The target is an antibiotic biosynthesis monooxygenase from the Sulfolobaceae, and the sequence used here may be just one domain of it. Its binding site combines a largely nonpolar helical surface with the edge of a neighboring strand and the loop leading into it. The binder is a nanobody of 113 residues. Every structure and outcome described here comes from computation, with no experimental measurement behind it.

Target sequence: MVSAIITYKVKSEKIKDFEEKAMAMIGLLRKNAKGLNDIKLYRNVEDFTEYIIYMEWENITELMEFPFYSYFKDIMEYGSKNVLIEKPKLRILG

Starting nanobody: QVQLVESGGGLVQPGRSLRLSCAASGYDIDDEIMAWYRQAPGKQRELVASILGTDHTKYADSVKGRFTISRDNGKNTVYLQMNSLKPEDTAVYYCNVALFNYWGQGTQVTVSS

Predicted structure:
Amino acid sequence: MVSAIITYKVKSEKIKDFEEKAMAMIGLLRKNAKGLNDIKLYRNVEDFTEYIIYMEWENITELMEFPFYSYFKDIMEYGSKNVLIEKPKLRILG
Amino acid sequence: QVQLVESGGGLVQPGRSLRLSCAASGYDIDDEIMAWYRQAPGKQRELVASILGTDHTKYADSVKGRFTISRDNGKNTVYLQMNSLKPEDTAVYYCNVALFNYWGQGTQVTVSS
């Protein structure tokens, strides 16, 4: 079991677009990703432009593989160009 | 601003070795899934190797046993050690932050007699 987070900082005018894309990505990962045990989206109540996607994976190998799925790369390319203030950051929690 | 700068390419004879470097600036790569891709003339870009942390690595079948991906987080740099080079390894090699699709400009590797 490996836990990880991705942190996002979103343009305030793009919050709805971000949430739509994030929930679409989460839906595709739940349906298709091997070894994904849990995934959740959280928003910082003190700053509504900050989000975390939390993930639990069966093992680190399966966590390492999901960025190379074509549907994931397409969503991330859109997000980085259109939605985010800054580059997202992956953090492995253990 | 995130920059990935590849270096270490060149012209070498078959059977020789090269070490590529990818220096990142404006972005801390410590926990990132880092990758090397290559693109030969007239072909699609292909994944060569990826790394998470210091010891979780994956390789394309065509390079297993010959190439080694590694990283030095103190230098914010990723490496590709390429041994036993073959003419079919000739390509532009690109460094990539896999999750967030950040790319370098590439470095040319040419393997020829």

Residues are numbered sequentially along each chain, not by an antibody scheme. At the outset, the nanobody's CDR1 runs along target residues Lys87 to Arg91, CDR2 meets the target helix bearing Ile60, Met64 and Glu65, and CDR3 lies near the target's Pro67, Phe68 and Phe72. Every replacement is made in the nanobody, and each trial is compared with the template, meaning the best design so far.

Trial 1 combines Glu32 to Val in CDR1 with Phe100 to Asp and Asn101 to Arg in CDR3. The calculation strongly disfavors it. In the template, Glu32 forms a salt bridge with target Lys89, Phe100 rests on target Pro88, and Asn101 only grazes target Lys73 and Glu77. The variant cannot be placed reliably, so its contacts are unknown. Losing a charge pair and an aromatic contact together could be costly, but the replacements cannot be judged separately.

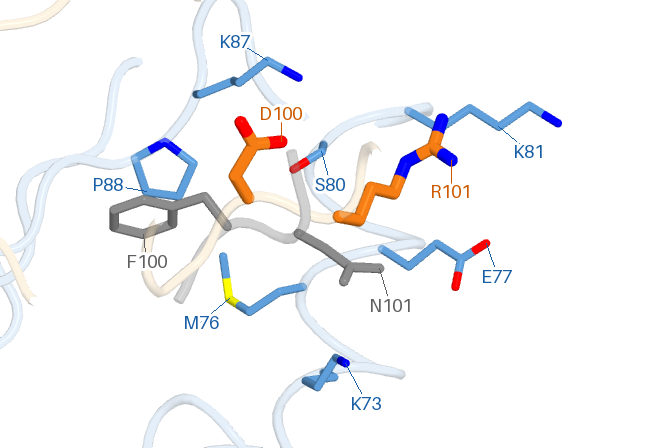
Phe100 to Asp and Asn101 to Arg near target Lys73, Glu77 and Pro88, with old side chains gray, new ones orange and target residues blue. The close-ups each come from a single predicted structure, whose polar contacts are dashed; some don't hold up in repeat predictions, and the text doesn't count them.

Trial 2 makes Asp28 to Gly in CDR1 and Ile51 to Val in CDR2, and predicted affinity is essentially unchanged. The backbone hydrogen bond from position 28 to target Lys89 disappears, as does the Glu32 salt bridge, while position 51 skims target Met64 as before. Neither lost interaction appears indispensable. The template stays.

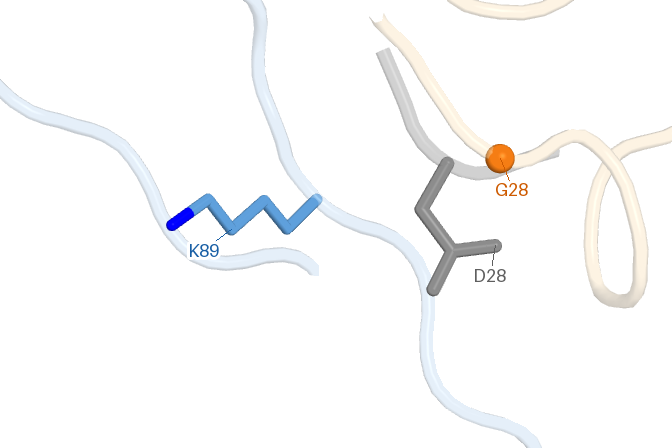
Asp28 to Gly beside target Lys89.

Trial 3 changes only Asp28 to Gln, which ranks level with the template and is not adopted. Gln28 keeps the hydrogen bond to target Lys89, as suits a bond made through the backbone, although the Glu32 salt bridge again drops out. Position 28 seems not to need its negative charge.

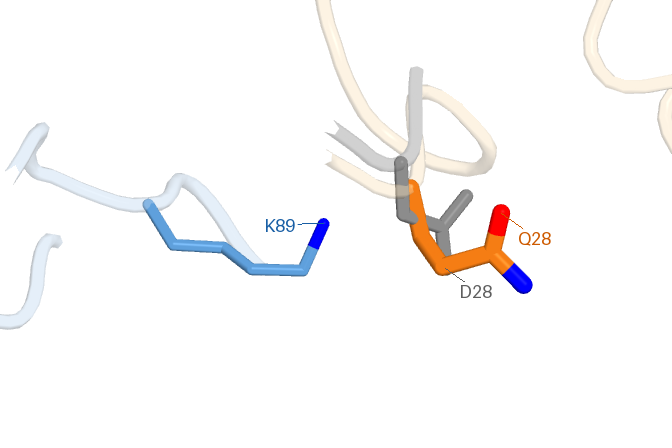
Asp28 to Gln next to target Lys89.

In trial 4, Glu32 to Trp, predicted affinity decreases. The indole trades the salt bridge for nonpolar contact with target Ile6, Lys89 and Leu90. Elsewhere, the nanobody's Asp31 gains a backbone hydrogen bond to target Leu90, and its Phe100 reaches target Ser80. However, Asp28 loses its hydrogen bond, Leu52 leaves target Ile60, and Leu99 leaves target Leu90. The bulky ring probably makes its contacts at the expense of the surrounding fit.

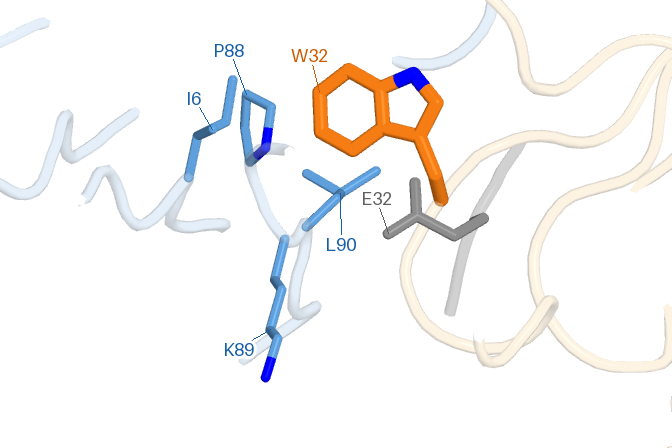
Glu32 to Trp among target Ile6, Pro88, Lys89 and Leu90.

Trial 5 brings together Asp31 to Tyr, Leu52 to Ile and Phe100 to Met, and it ranks lower. Asp31 lay against target Arg91, whereas Tyr31 merely brushes target Leu90. Ile52 adds target Ile92 to its contacts with Ile60 and Met64, and Met100 touches target Lys87 as well as Pro88. Both the Asp28 hydrogen bond and the Glu32 salt bridge are lost. A looser CDR1 may outweigh the extra packing, though no single replacement can be blamed.

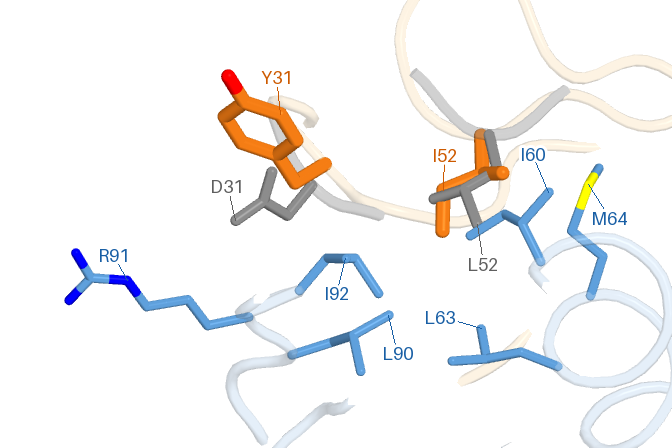
Leu52 to Ile and Asp31 to Tyr, with target Ile60, Met64, Arg91 and Ile92.

Trial 6 pairs Ile29 to Leu with Asp31 to Glu, both in CDR1. The ranking hardly moves, and the template is retained. Position 29 has no persistent target contact with either side chain. Glu31 lies only loosely against target Leu90, Arg91 and Ile92, but it preserves a negative charge near the arginine, which may be why it is tolerated.

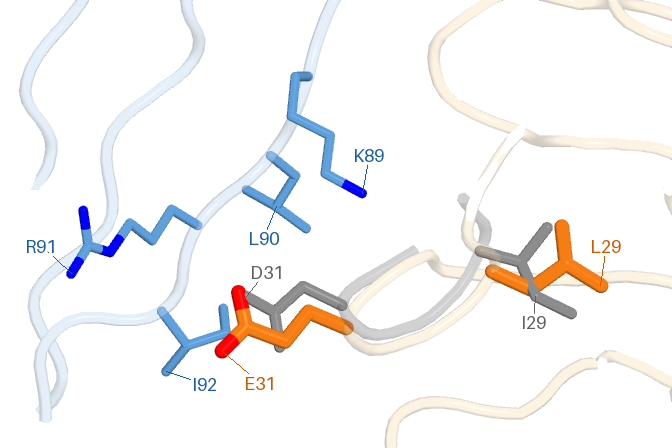
Asp31 to Glu and Ile29 to Leu alongside target Lys89 to Ile92.

Trial 7 is a single replacement in CDR3, Leu99 to Ile, and predicted affinity increases. Leu99 touched target Pro67, Phe72 and Leu90. Ile99 keeps the first two and exchanges Leu90 for target Ile6 and Phe66, while the nanobody's Tyr27 gains contact with target Lys89. The two side chains are isomers, so shape is the likely explanation: branching at the beta carbon, next to the backbone, seems to suit this hydrophobic patch. This design becomes the template.

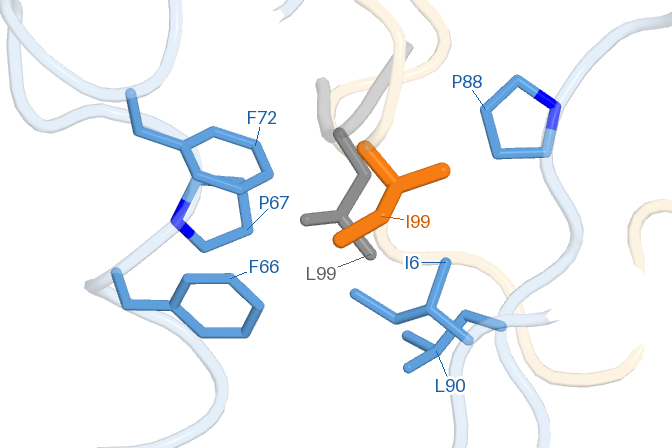
Leu99 to Ile amid target Ile6, Phe66, Pro67, Phe72 and Leu90.

Trial 8 alters CDR1 with Tyr27 to Ile, Asp30 to Asn and Ile33 to Ser. It ranks far lower, and no dependable binding orientation emerges. In the template, Tyr27 lies on target Lys87 and Lys89 and hydrogen bonds to the backbone of target Pro88, while Asp30 is peripheral. Ile33 nestles among target Leu63, Met64, Pro67, Phe68 and Leu90. Isoleucine cannot supply tyrosine's hydroxyl, and serine is too small and polar to stand in for Ile33, so either loss could matter.

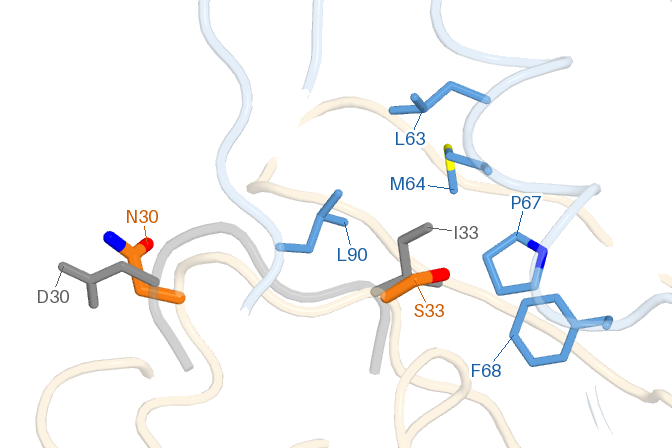
Ile33 to Ser and Asp30 to Asn, with target Leu63, Met64, Pro67, Phe68 and Leu90.

With trial 9, comprising Ile29 to Lys, Thr57 to Ser and Ala98 to Ser, predicted affinity decreases sharply. Positions 29 and 57 have at most faint target contact before or after. Ala98 sat against target Pro67 and Phe68, but Ser98 retains only Phe68. The hydrogen bonds from the nanobody's Tyr27 and Asp28 also vanish. A hydroxyl may be unwelcome on this nonpolar surface, or Lys29 may disturb CDR1 near the target's lysines, and the trial cannot distinguish these explanations.

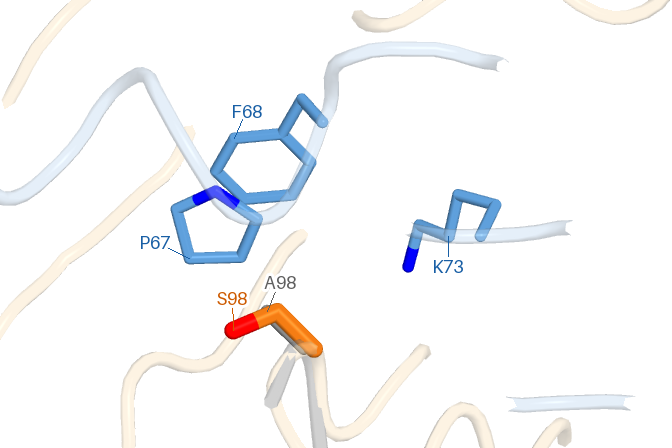
Ala98 to Ser near target Pro67, Phe68 and Lys73.

Trial 10 introduces Asp28 to Glu, Ile33 to Val and Ser50 to Asp. The calculation shows no clear preference, so the template stands. Glu28 keeps the backbone hydrogen bond. The shorter Val33 holds target Met64 and Phe68 but lets go of Leu63, Pro67 and Leu90. Meanwhile, CDR2's Asp50 touches target Met64 as well as Phe68, and the nanobody's Asp30 gains a salt bridge with target Lys89. Gains and losses may be cancelling.

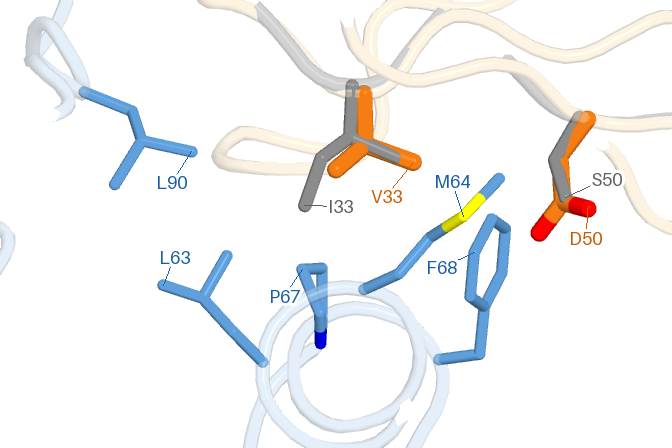
Ile33 to Val and Ser50 to Asp by target Met64, Pro67 and Phe68.

Trial 11 couples His56 to Trp in CDR2 with Ile99 to Ala, and the result is heavily disfavored by the calculation. Position 56 meets target Ile60 with either ring. Ala99, though, keeps only target Pro67, abandoning Ile6, Phe66 and Phe72, and a hydrogen bond from the nanobody's Asn101 to target Lys73 is lost. An underfilled hydrophobic patch is the likelier cause, although Trp56 may contribute.

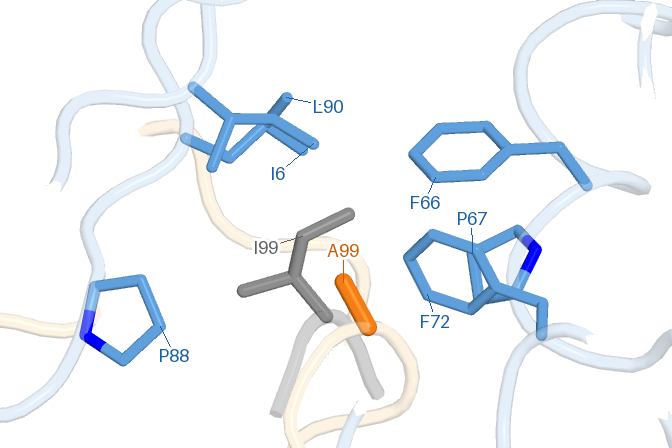
Ile99 to Ala facing target Ile6, Phe66, Pro67 and Phe72.

Trial 12 makes Ser50 to Tyr and Lys58 to Gln, both in CDR2. It ranks well below the template, with its position on the target left uncertain. Ser50 sits directly against target Phe68, where a tyrosine may not fit. Lys58 forms a salt bridge with target Glu65, which neutral glutamine cannot reproduce. Crowding, the missing charge or both could be responsible.

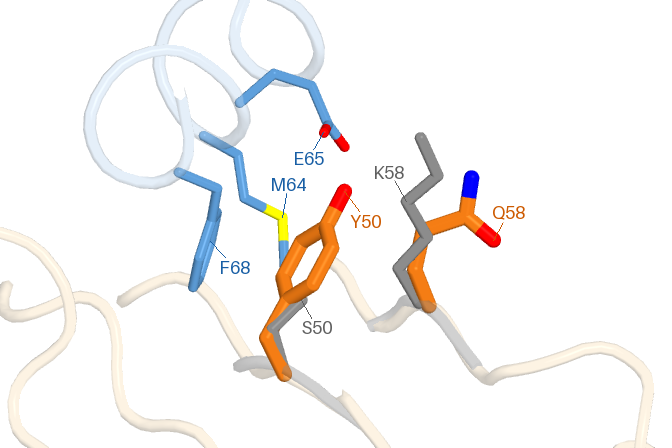
Ser50 to Tyr and Lys58 to Gln near target Met64, Glu65 and Phe68, with the variant overlaid on the template's pose.

Trial 13 shortens two side chains, Leu52 to Val and Ile99 to Val, and is favored by the calculation. Val52 keeps target Ile60 and Met64 but gives up Ile92, which Leu52 had come to touch. Val99 keeps target Phe66 and Pro67 while releasing Ile6 and Phe72. Its neighbor Phe100 shifts off target Lys87 and onto Ile6, Lys89 and Leu90. Valine may preserve the useful beta branch while making room for that ring, though the two replacements share the credit. Both enter the template.

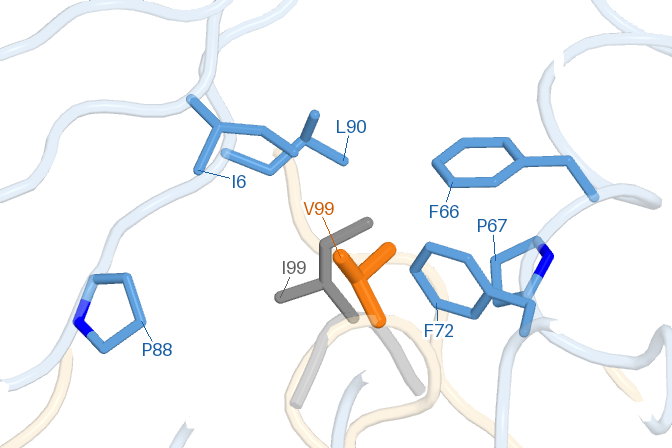
Ile99 to Val with target Ile6, Phe66, Pro67, Phe72 and Leu90.

In trial 14, Asp31 to Ala, Ile33 to Leu and Ser50 to Gly together bring a large decrease in predicted affinity. In the current template, Asp31 contacts target Arg91 and Ile92 and hydrogen bonds to the Ile92 backbone, whereas Ala31 just grazes target Leu90. Leu33 loses target Leu63 and Leu90, and Gly50 loses target Phe68. The Glu32 salt bridge goes too. New contacts elsewhere, including framework Tyr37 on target Phe68, apparently cannot offset loosening on both helix and strand.

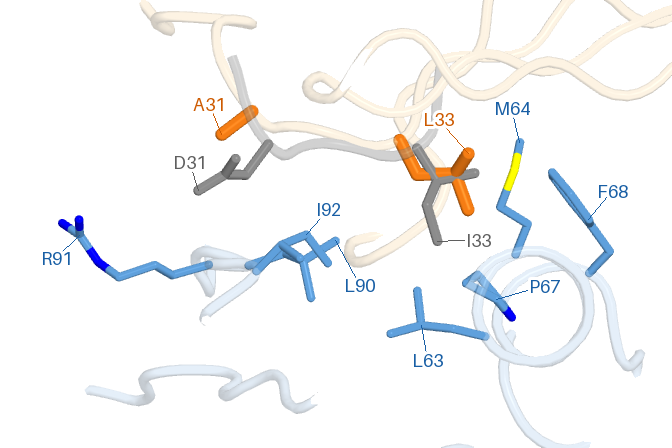
Ile33 to Leu and Asp31 to Ala near target Leu63, Phe68, Leu90, Arg91 and Ile92.

Trial 15 makes Asp31 to Thr alone, and the variant ranks lower. Thr31 hydrogen bonds to the backbone of target Leu90 instead of Ile92 and no longer lies against target Arg91. Other contacts rearrange: the nanobody's Val99 swaps target Phe66 for Ile6, and its Phe100 leaves target Ile6 and Lys89. This isolates a preference for aspartate over threonine, plausibly reflecting both its hydrogen bond and its charge beside the arginine.

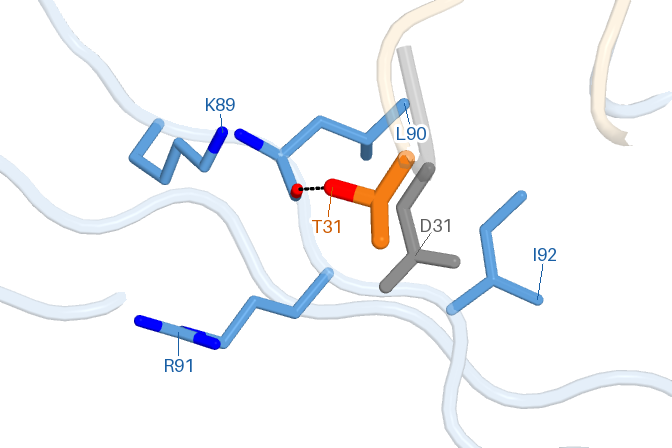
Asp31 to Thr along target Lys89, Leu90, Arg91 and Ile92.

Trial 16 combines Ile51 to Met and Gly53 to Leu in CDR2 with Tyr102 to Ile in CDR3, and it ranks higher. Position 51 still only skims target Met64, and Ile102 leans on target Lys87 as the tyrosine did. Where Gly53 had no lasting contact, Leu53 reaches target Ile60 and Ile92. The nanobody's Glu32 also settles against target Lys89 and Leu90. Leucine bridging helix and strand is an appealing explanation, but it is not tested alone. All three replacements are carried into the template.

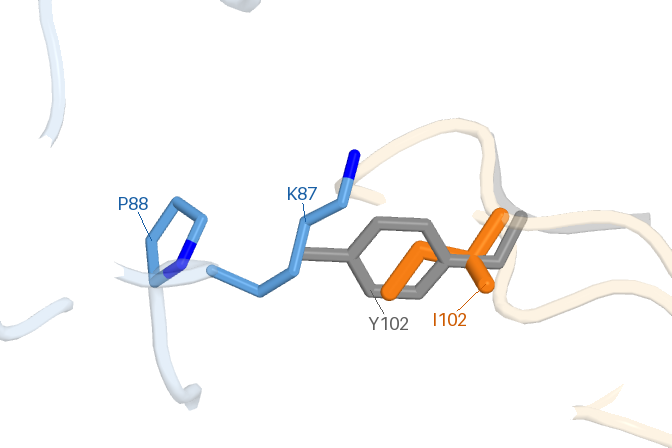
Tyr102 to Ile beside target Lys87 and Pro88.

Trial 17 applies Asp31 to Leu, His56 to Met and Ala98 to Phe. Predicted affinity decreases steeply, and the modelled complex is too uncertain to interpret. Leucine cannot make the side-chain hydrogen bonds available to Asp31, methionine replaces the ring resting on target Ile60, and phenylalanine must occupy a spot where a mere methyl already touches target Pro67 and Phe68. Crowding there is plausible but unproven.

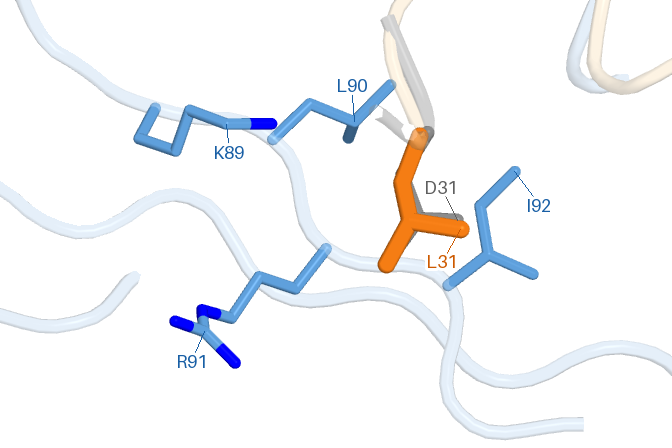
Asp31 to Leu near target Leu90, Arg91 and Ile92, with the variant superimposed on the template's pose.

Trial 18 pairs Glu32 to Val with Lys58 to Arg, which the calculation strongly disfavors, giving no trustworthy arrangement of the two proteins. The template's Glu32 now forms a hydrogen bond to the backbone of target Leu90 as well as its salt bridge with target Lys89, and a valine side chain can provide neither. Arginine could in principle still pair with target Glu65. Suspicion therefore falls on Val32, also present in trial 1, although it never appears alone.

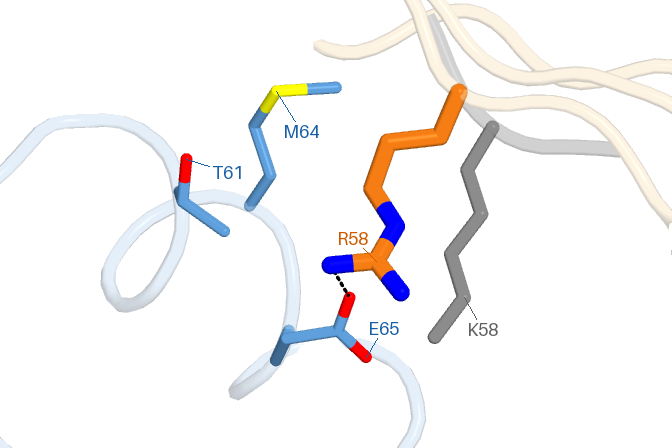
Lys58 to Arg near target Thr61, Met64 and Glu65.

The best design overall is the one from trial 16. It ranks far above the start, with a confidently predicted interface, and differs from it by Met51, Val52, Leu53, Val99 and Ile102.

Final nanobody: QVQLVESGGGLVQPGRSLRLSCAASGYDIDDEIMAWYRQAPGKQRELVASMVLTDHTKYADSVKGRFTISRDNGKNTVYLQMNSLKPEDTAVYYCNVAVFNIWGQGTQVTVSS

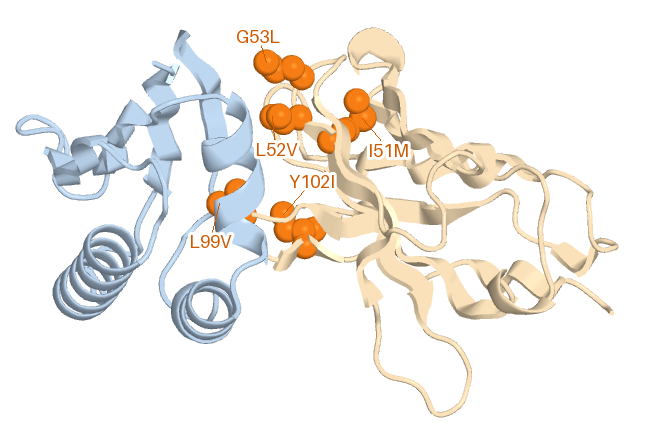
The whole final complex, with the target pale blue, the nanobody pale orange and side chains that differ from the start as orange spheres.

On the target's helical surface, the predictions favor closely fitted hydrophobic side chains. Nanobody position 99 does best with beta-branched isoleucine or valine against target Phe66 and Pro67, with Phe100 alongside. Ile33 covers the patch around target Met64 and Phe68, though valine is tolerated in one combination. Val52 and Leu53 cover target Ile60, and small Ala98 and Ser50 sit against target Phe68.

Along the target's strand, the predictions favor polar partners: acidic side chains at nanobody positions 31 and 32, near target Arg91 and Lys89, with Tyr27 bonding to the backbone of target Pro88. Position 28 is permissive. Across the site, the nanobody's Lys58 pairs with target Glu65 and is worth retaining.

The clearest replacements to avoid are Trp32 and Thr31, each disfavored on its own. Variants with a nonpolar residue at position 31 or 32, an aromatic ring at 50 or 98, serine at 33 or alanine at 99 also rank lower, although the blame in those combinations is less certain.